Our target is a MarR family winged helix-turn-helix transcriptional regulator from Candidatus Binatus sp., with this sequence: MMQQLSRMKDIHLAIEQLGILSELFEERRASLARDAGVTVEQWRVLEQIETEHFVPSMFARSRESSQAAVSRILGQLLNDGLIEVAIAARDRRHRNYALTKKGRRILRSMREARQAAIDAIWTDFPAAELANFRHFARRLTERIEAYARRESGKTAPDVAPRLAF

Our starting design is a 70-residue minibinder: MRPFRILMRAFFEALRDGDLDSARFLLQDARDVGADNISRGSVTPSEARELRRMADYMQRRLDRAVRAAS

Modelled complex:
């Protein structure tokens, strides 16, 4: 009885803390983008262009964004000189864009700022504690995703389910 | 208008180089950027007509190049 009540208290506190962390990470992401002079959505497109093939229609589907929103971002990045047209080779997942020197500098500065925050916040934790957290977080993610799929089978939501924490 | 002109220039460069796949993707991107500008009201009605005429011309040039390559 008493042990079960304590466990339920720990569960509620964990859910509350995860919500706080989610808000802090979102605020940090927005701040990094703002300091670099880009939006978070522009940042995502810049990273996709740097590391993978970028196709606007495929990106829109994978991010559940409208085609119009992705086209607007593409136009903004071209207009601001952050990306350029690059004629790619005969790959079927054809890449038509590359970062300019300006675009690469922005991503580099953002990565440096992110690394500085990691060094200040994360690296003092014991490696075993970080590994345990990562393992638990992954298991929790899987359980929440499975539960959300069962609930979607009962009622089809208009948007993809968000994690409850 | 500027992002559309950037894409249009690149489209005609791809056509000259015989790179029809790149030309096809660039035309689609130009149409999508142009449509976004029109829907947001970022261009005048006269500019919207010009965007549509330029996109239609690009399409005709692509179709001709595709037929010549077949």
């Amino acid at each position: 009885m008493m042990q079960q009540l304590s466990r339920m208290k720990d569960i509620h506190l964990a859910i509350e803390q995860l919500g706080i962390l989610s808000e802090l990470f979102e605020e940090r992401r927005a701040s990094l983008a703002r300091d670099a002079g880009v939006t978070v959505e522009q940042w995502r497109v810049l990273e996709q262009i740097e590391t993978e093939h970028f196709v606007p229609s495929m990106f829109a589907r994978s991010r559940e964004s409208s085609q119009a929103a992705v086209s607007r971002i593409l136009g903004q990045l071209l207009n601001d000189g952050l990306i350029e047209v690059a004629i790619a080779a005969r790959d079927r997942r054809h890449r038509n864009y590359a970062l300019t020197k300006k675009g690469r500098r922005i991503l580099r500065s953002m990565r440096e700022a992110r690394q500085a925050a990691i060094d200040a916040i994360w690296t003092d934790f014991p490696a075993a504690e970080l590994a345990n957290f990562r393992h638990f977080a992954r298991r929790l993610t899987e359980r929440i995703e499975a539960y959300a799929r069962r609930e979607s089978g009962k009622t089809a939501p208009d948007v993809a389910p968000r994690l409850a924490f | 208008m500027r992002p559309f002109r950037i894409l249009m220039r690149a489209f005609f460069e791809a056509l000259r180089d015989g790179d029809l796949d790149s030309a096809r993707f660039l035309l689609q991107d130009a149409r999508d950027v142009g449509a976004d500008n029109i829907s947001r009201g970022s261009v005048t009605p006269s500019e919207a007509r010009e965007l549509r005429r330029m996109a239609d011309y690009m399409q005709r040039r692509l179709d001709r190049a595709v037929r010549a390559a077949s």

The site spans a target helix running through Gln67, Leu74, Leu78 and Asn79, strands carrying Val85 and Tyr97, and loop residues including Ile87 and His94. The binder lays its first two helices across this surface. All the structures and outcomes here are model predictions, untested by experiment. Each candidate is made from the best design so far, which we call the working design, and is compared with it.

We begin with Val33Ser in the binder's second helix, where valine grazes the target's Ser71, Leu74 and Gly75. When introduced into this binder, Val33Ser is predicted to impair binding. The model finds no reliable placement for the variant, but a polar hydroxyl plausibly suits the neighborhood of Leu74 less well than valine's methyl groups do.

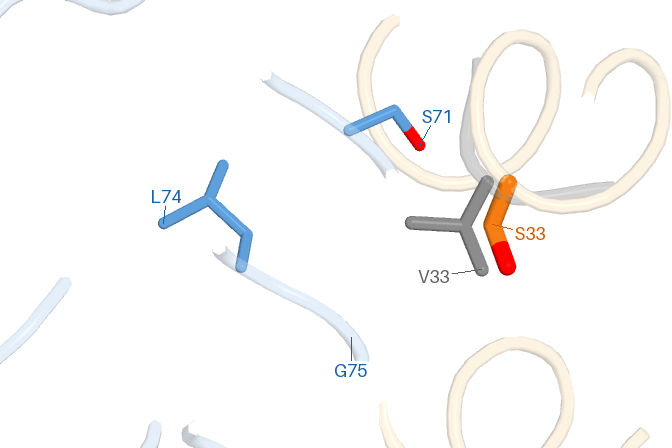
Val33Ser is shown with the old side chain in gray, the new one in orange, and the target's Ser71, Leu74 and Gly75 in blue. Throughout, dashed lines are the polar contacts of just the one model drawn; the description keeps to bonds found in a majority of the models.

Next we pair Leu7Ile with Ser22Tyr. Leu7, in the first helix, rests against the target's Leu78 and Tyr97, while Ser22, in the second, meets its Ile87. Versus the working design, this variant is predicted to be much the weaker binder. Its position on the target is uncertain. Isoleucine branches closer to the backbone and tyrosine needs far more room than serine, so either could spoil the fit.

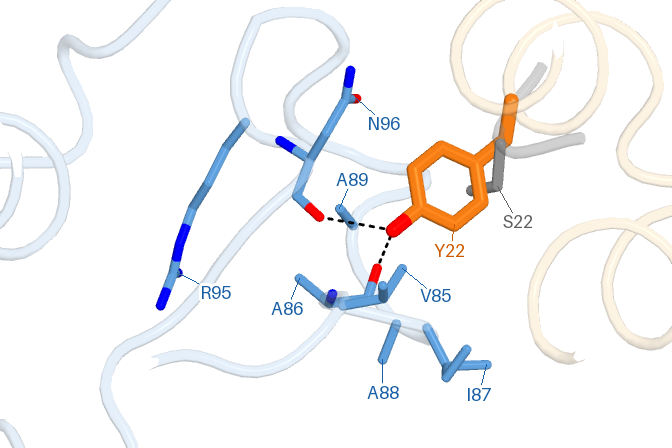
Ser22Tyr is shown with target residues including Val85, Ile87 and Asn96.

Leu7Asp puts a carboxylate in place of that same leucine beside the target's Leu78 and Tyr97. The substitution severely compromises predicted affinity. No dependable complex emerges, and the likely trouble is the cost of stripping water from a charge to press it against a hydrophobic patch.

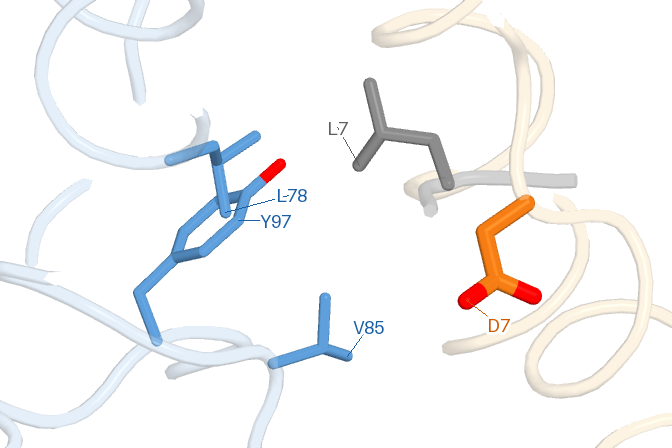
Leu7Asp is laid onto the working design's pose beside the target's Leu78, Val85 and Tyr97.

Leu7Met offers the target's Leu78 and Tyr97 an unbranched nonpolar chain instead of leucine. Here is the model's call: binding is down. The loss is smaller than with aspartate, though the docking is again unsettled. This suggests that hydrophobicity is only part of the requirement, and that leucine's shape matters too.

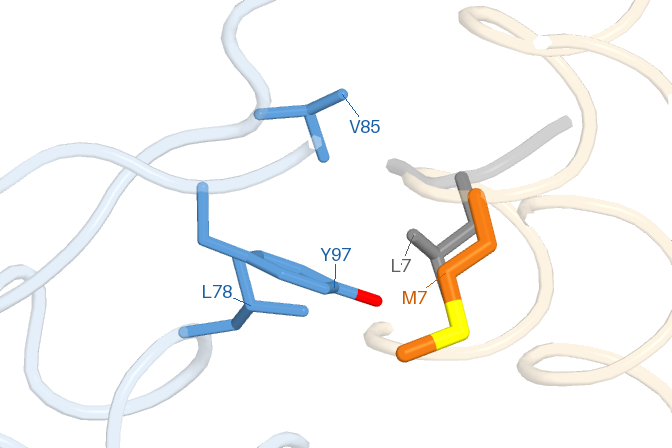
Leu7Met appears with the target's Leu78, Val85 and Tyr97.

Now consider Pro3Gln, near the start of the first helix, where proline sits against the target's Gly75 and Asn79. In this variant, the modelled association is far weaker than in the working design. We have no trustworthy view of the new contacts. Proline's compact ring may fit the shallow surface over the glycine in a way that a long, flexible amide cannot.

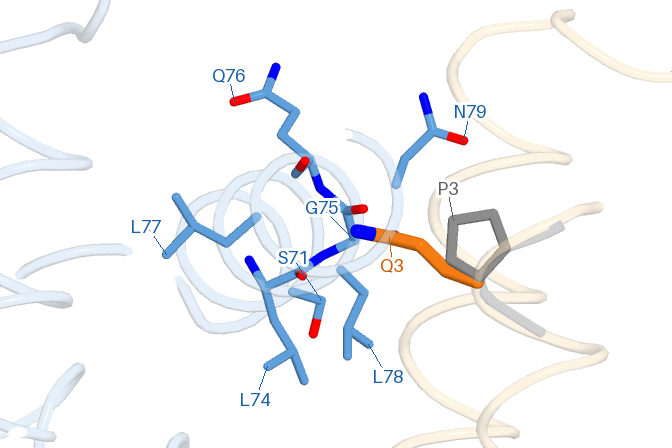
Pro3Gln is overlaid on the working design's pose along the target helix bearing Gly75, Leu78 and Asn79.

Val33Phe and Arg40Trp bring aromatic rings to the second helix. Val33 lightly brushes the target's Ser71, Leu74 and Gly75, and Arg40 lies against its Arg72 despite their shared positive charge. It seems from the prediction that this pair is highly unfavorable to binding. The binder has no clear placement. Crowding by either ring could outweigh any relief of charge repulsion, but we cannot separate the two.

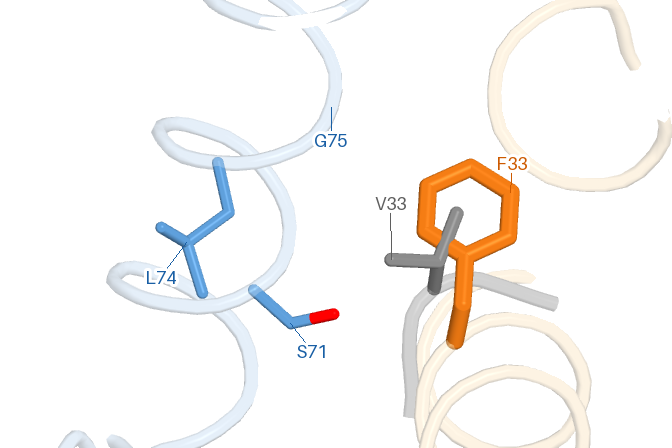
Val33Phe is drawn beside the target's Ser71, Leu74 and Gly75.

Leu26Met changes a second-helix residue that leans on the target's Val85. Introduced into this binder, it is expected to impair binding. The geometry is unresolved, so we can only infer that methionine, with more flexibility to lose, covers the valine less effectively than leucine.

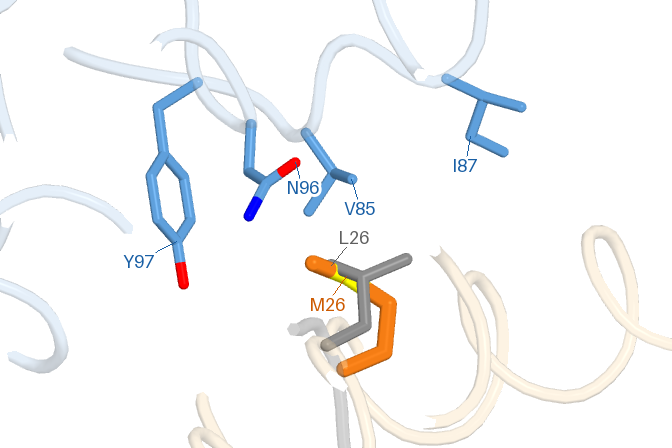
Leu26Met is shown among the target's Val85, Ile87, Asn96 and Tyr97.

Back in the first helix, Ile6Val trims one carbon from a side chain touching the target's Leu78. Against the working design, this candidate is computed to be a far weaker binder. It has no convincing docked arrangement. Since both residues are nonpolar and branch at the same point, the missing reach toward Leu78 is the likeliest explanation.

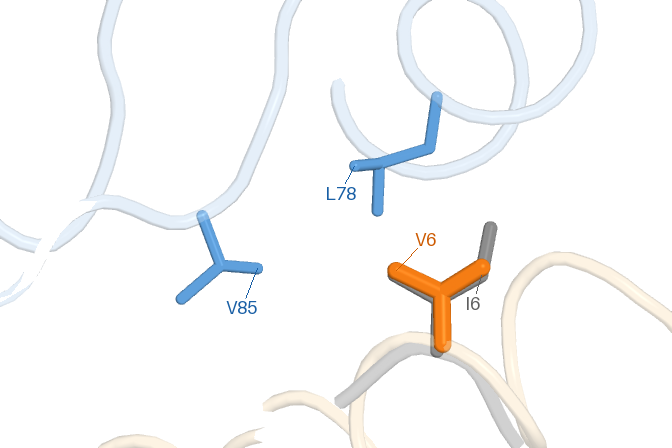
Ile6Val appears next to the target's Leu78 and Val85.

Pro3Leu with Leu7Arg replaces both the ring on the target's Gly75 and Asn79 and the leucine on its Leu78 and Tyr97. Together they sharply compromise modelled affinity. The contacts cannot be assigned with confidence. A charge at position 7 may be unwelcome, as aspartate suggests, but losing the proline could also contribute.

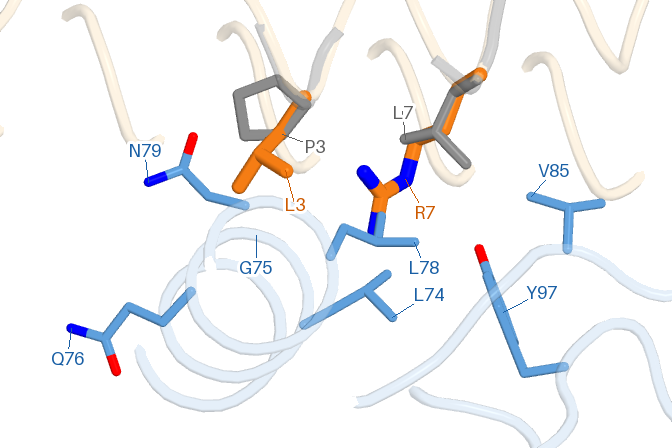
Pro3Leu and Leu7Arg are laid onto the working design's pose near the target's Gly75, Leu78, Asn79 and Tyr97.

Asp29Ile removes a second-helix carboxylate that touches the target's Leu74 and hydrogen-bonds to its Tyr97. The computed verdict is that binding is down. Isoleucine contacts the target's Ser71, Leu74 and Tyr97, but the hydrogen bond is gone and the binder shifts. Its Glu13 gains a backbone hydrogen bond and its Asp17 a salt bridge, both with the target's Arg95, and its Gln28 meets Ser71. Meanwhile, binder residues Pro3, Ile6 and Leu7 lose the target's Gly75, Leu78 and Tyr97, respectively. Aspartate may therefore help hold the whole binder in register.

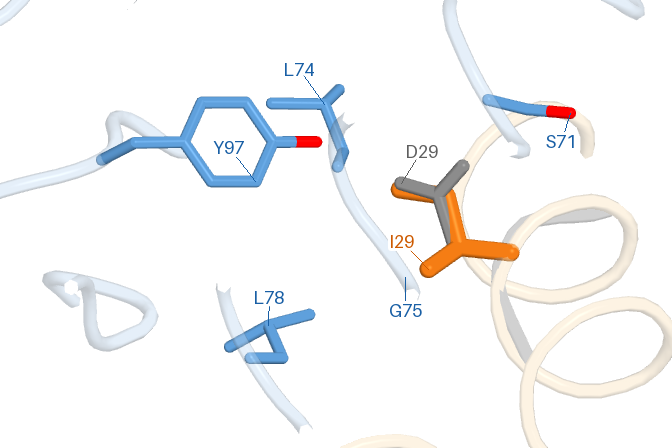
Asp29Ile is shown with the earlier binder laid onto the new pose, near the target's Ser71, Leu74 and Tyr97.

One turn along, Asp32Leu replaces the hydrogen-bond partner of the target's Gln67. In this variant, predicted binding is weaker than in the working design. Leucine lies against Gln67 and Ser71, with a backbone hydrogen bond to the latter, while the binder's Asp29 loses touch with the target's Leu74. The new contacts apparently do not repay what is lost at this polar end of the site.

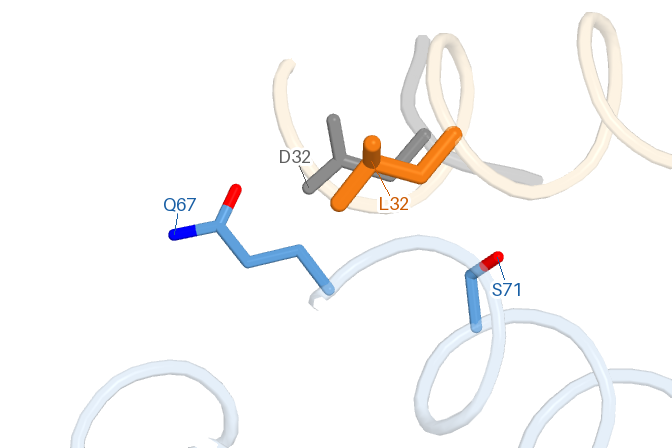
Asp32Leu is drawn with the target's Gln67 and Ser71.

Pro3His exchanges the proline on the target's Gly75 and Asn79 for an aromatic side chain. Placed in the working design, it appears strongly unfavorable to modelled binding. As with glutamine, no secure placement results, which supports the idea that this spot prefers proline's small size or its constrained backbone.

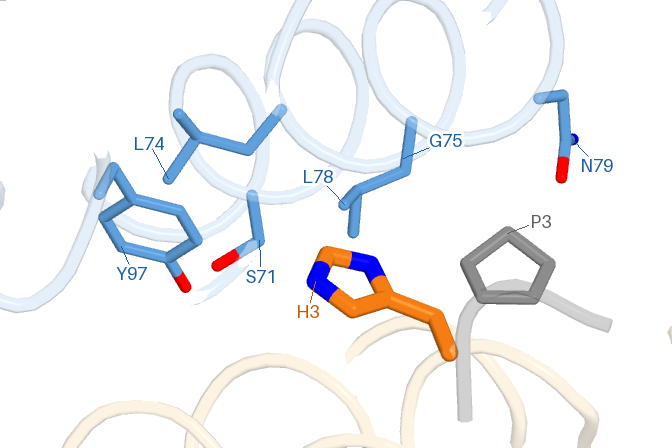
Pro3His appears with target residues including Gly75, Leu78 and Asn79.

Next door, Arg2Lys alters a first-helix residue that only skims the target's Asn79. When introduced into this binder, it is predicted to improve binding. Lysine settles against Asn79 and hydrogen-bonds to its backbone. The charge is unchanged, so the gain probably comes from a shorter, slimmer side chain placing its donor more neatly. We carry Lys2 forward in the working design.

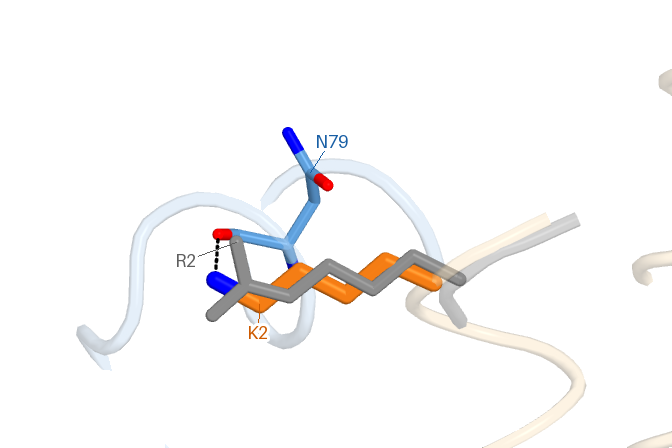
Arg2Lys is shown beside the target's Asn79.

On this background we combine Leu7Ile and Asp32His. Leu7 contacts the target's Leu78 and Tyr97, while Asp32 now only brushes its Gln67 and Ser71. Versus the working design, the model rates this candidate the weaker binder. His32 meets the target's Gln67, Ala68 and Ser71, and both it and Asp29 hydrogen-bond to that serine. However, Ile7 keeps only Leu78, and the binder's Lys2, Asp29 and Val33 lose their packing against Asn79, Leu74 and Gly75, respectively. Those losses may outweigh the new bonds, although neither substitution can be blamed alone.

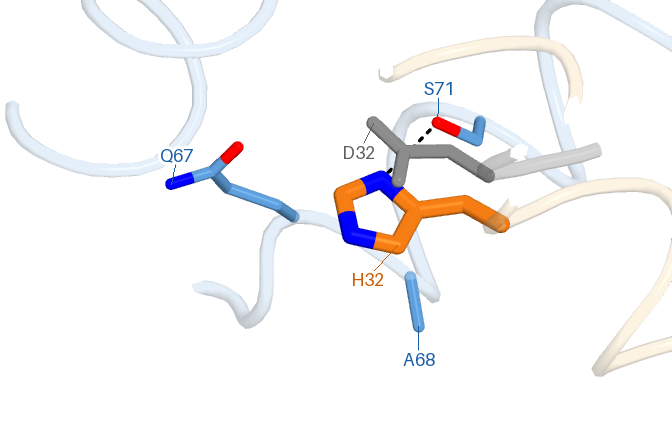
Asp32His is drawn with the target's Gln67, Ala68 and Ser71.

Asp17Leu, in the first helix, comes with Ser42Ala, in a loop. Neither original residue has a consistent contact with the target. The pair boosts predicted affinity. Leu17 just reaches the target's Ile87, and the binder's Glu13 now rests on it too, while Val33 loses the target's Gly75. Ala42 makes no lasting contact. More nonpolar cover around Ile87 is a reasonable explanation, but the effects are not isolated, and both substitutions join the working design.

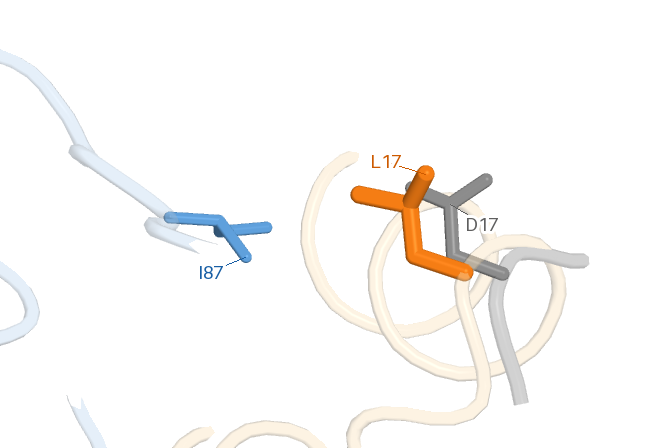
Asp17Leu appears beside the target's Ile87.

Now take Ile6Trp with Gly18Ala. Ile6 sits on the target's Leu78, and Gly18 is a loop residue with no regular partner on the target. Here the prediction is that binding is far down. There is no reliable complex to inspect. Tryptophan may be too large for the space beside Leu78, or alanine may strain a turn that needs glycine's freedom.

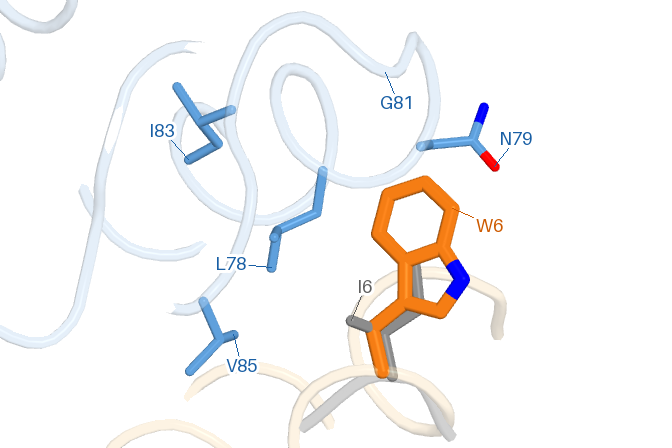
Ile6Trp is overlaid on the working design's pose near the target's Leu78, Asn79, Ile83 and Val85.

Lys2Gln and Glu13Phe both change the first helix, where lysine hydrogen-bonds to the backbone of the target's Asn79 and glutamate touches its Ile87. In this variant, the computed interaction is much weaker than in the working design. Gln2 merely grazes Asn79, Phe13 keeps the Ile87 contact, and the binder's Pro3 loses a contact with the target's Leu78. A loosened start to the helix is a plausible cause, though phenylalanine may share responsibility.

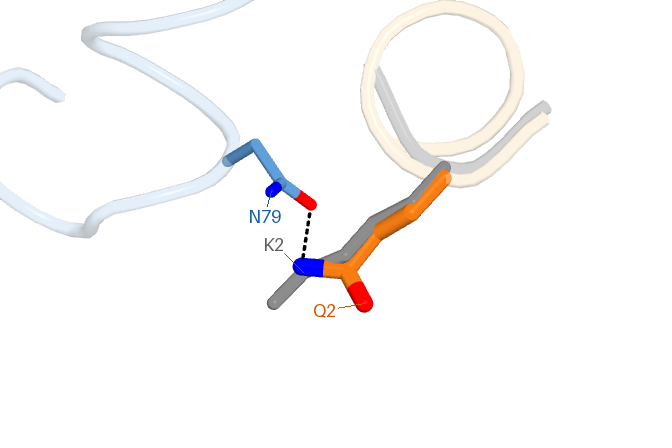
Lys2Gln is shown next to the target's Asn79.

Ala10Gly removes a first-helix methyl group that presses on the target's Val85. It seems that this substitution, placed in the working design, is favorable to predicted binding. Gly10 makes only glancing contact with the target's Val85 and Ile87. Elsewhere, the binder's Leu17, Asp29 and Val33 gain packing against Ile87, Pro56 and Leu74, respectively, while its Leu26 loses Ile87. Glycine usually costs helix stability, but here less bulk may let the surrounding residues settle closer. We keep Gly10.

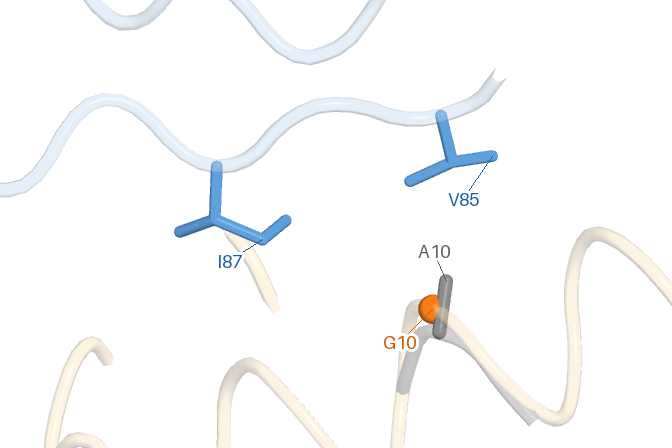
Ala10Gly is drawn with the target's Val85 and Ile87.

The best design of the series carries Arg2Lys, Ala10Gly, Asp17Leu and Ser42Ala. It is predicted to bind far better than the start, with a confidently modelled interface, and its sequence is: MKPFRILMRGFFEALRLGDLDSARFLLQDARDVGADNISRGAVTPSEARELRRMADYMQRRLDRAVRAAS

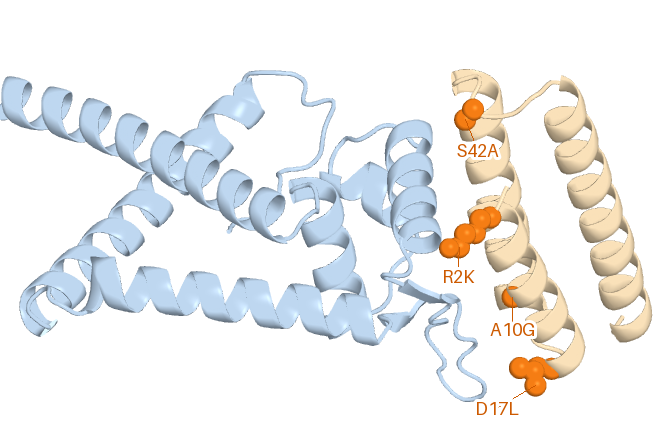
The whole final complex shows the target in pale blue, the binder in pale orange, and the side chains that differ from the start as orange spheres.

So what does this target want from a binder? Around its Gly75, Leu78, Asn79 and Tyr97, the predictions favor a closely fitted first helix: lysine at position 2 to reach the Asn79 backbone, proline at 3, isoleucine at 6 and leucine at 7. Farther along, they prefer glycine to alanine at 10. The target's Ile87 is covered by the binder's Ala14, Leu17 and Asp19, with the caveat that Leu17 is introduced only alongside Ala42.

On the second helix, the predictions favor branched nonpolar residues, Leu26 and Val33, against the target's Val85 and Leu74. They favor aspartate at 29, for its hydrogen bond to Tyr97, and aspartate over leucine at 32. Polar contacts complete the final model, with the binder's Ser22 hydrogen-bonding to the target's His94 and Asn96, and its Asp36 forming a salt bridge with Arg72.

The predictions argue against a charge at position 7, larger residues in place of Pro3, and hydrophobic replacements for Asp29 or Asp32. Every candidate that adds a bulky aromatic ring also fares poorly, though mostly in pairs that blur the cause. Even conservative substitutions such as Ile6Val, Leu7Met and Leu26Met lower expected affinity, so on this surface a side chain's length and shape appear to matter along with its chemistry.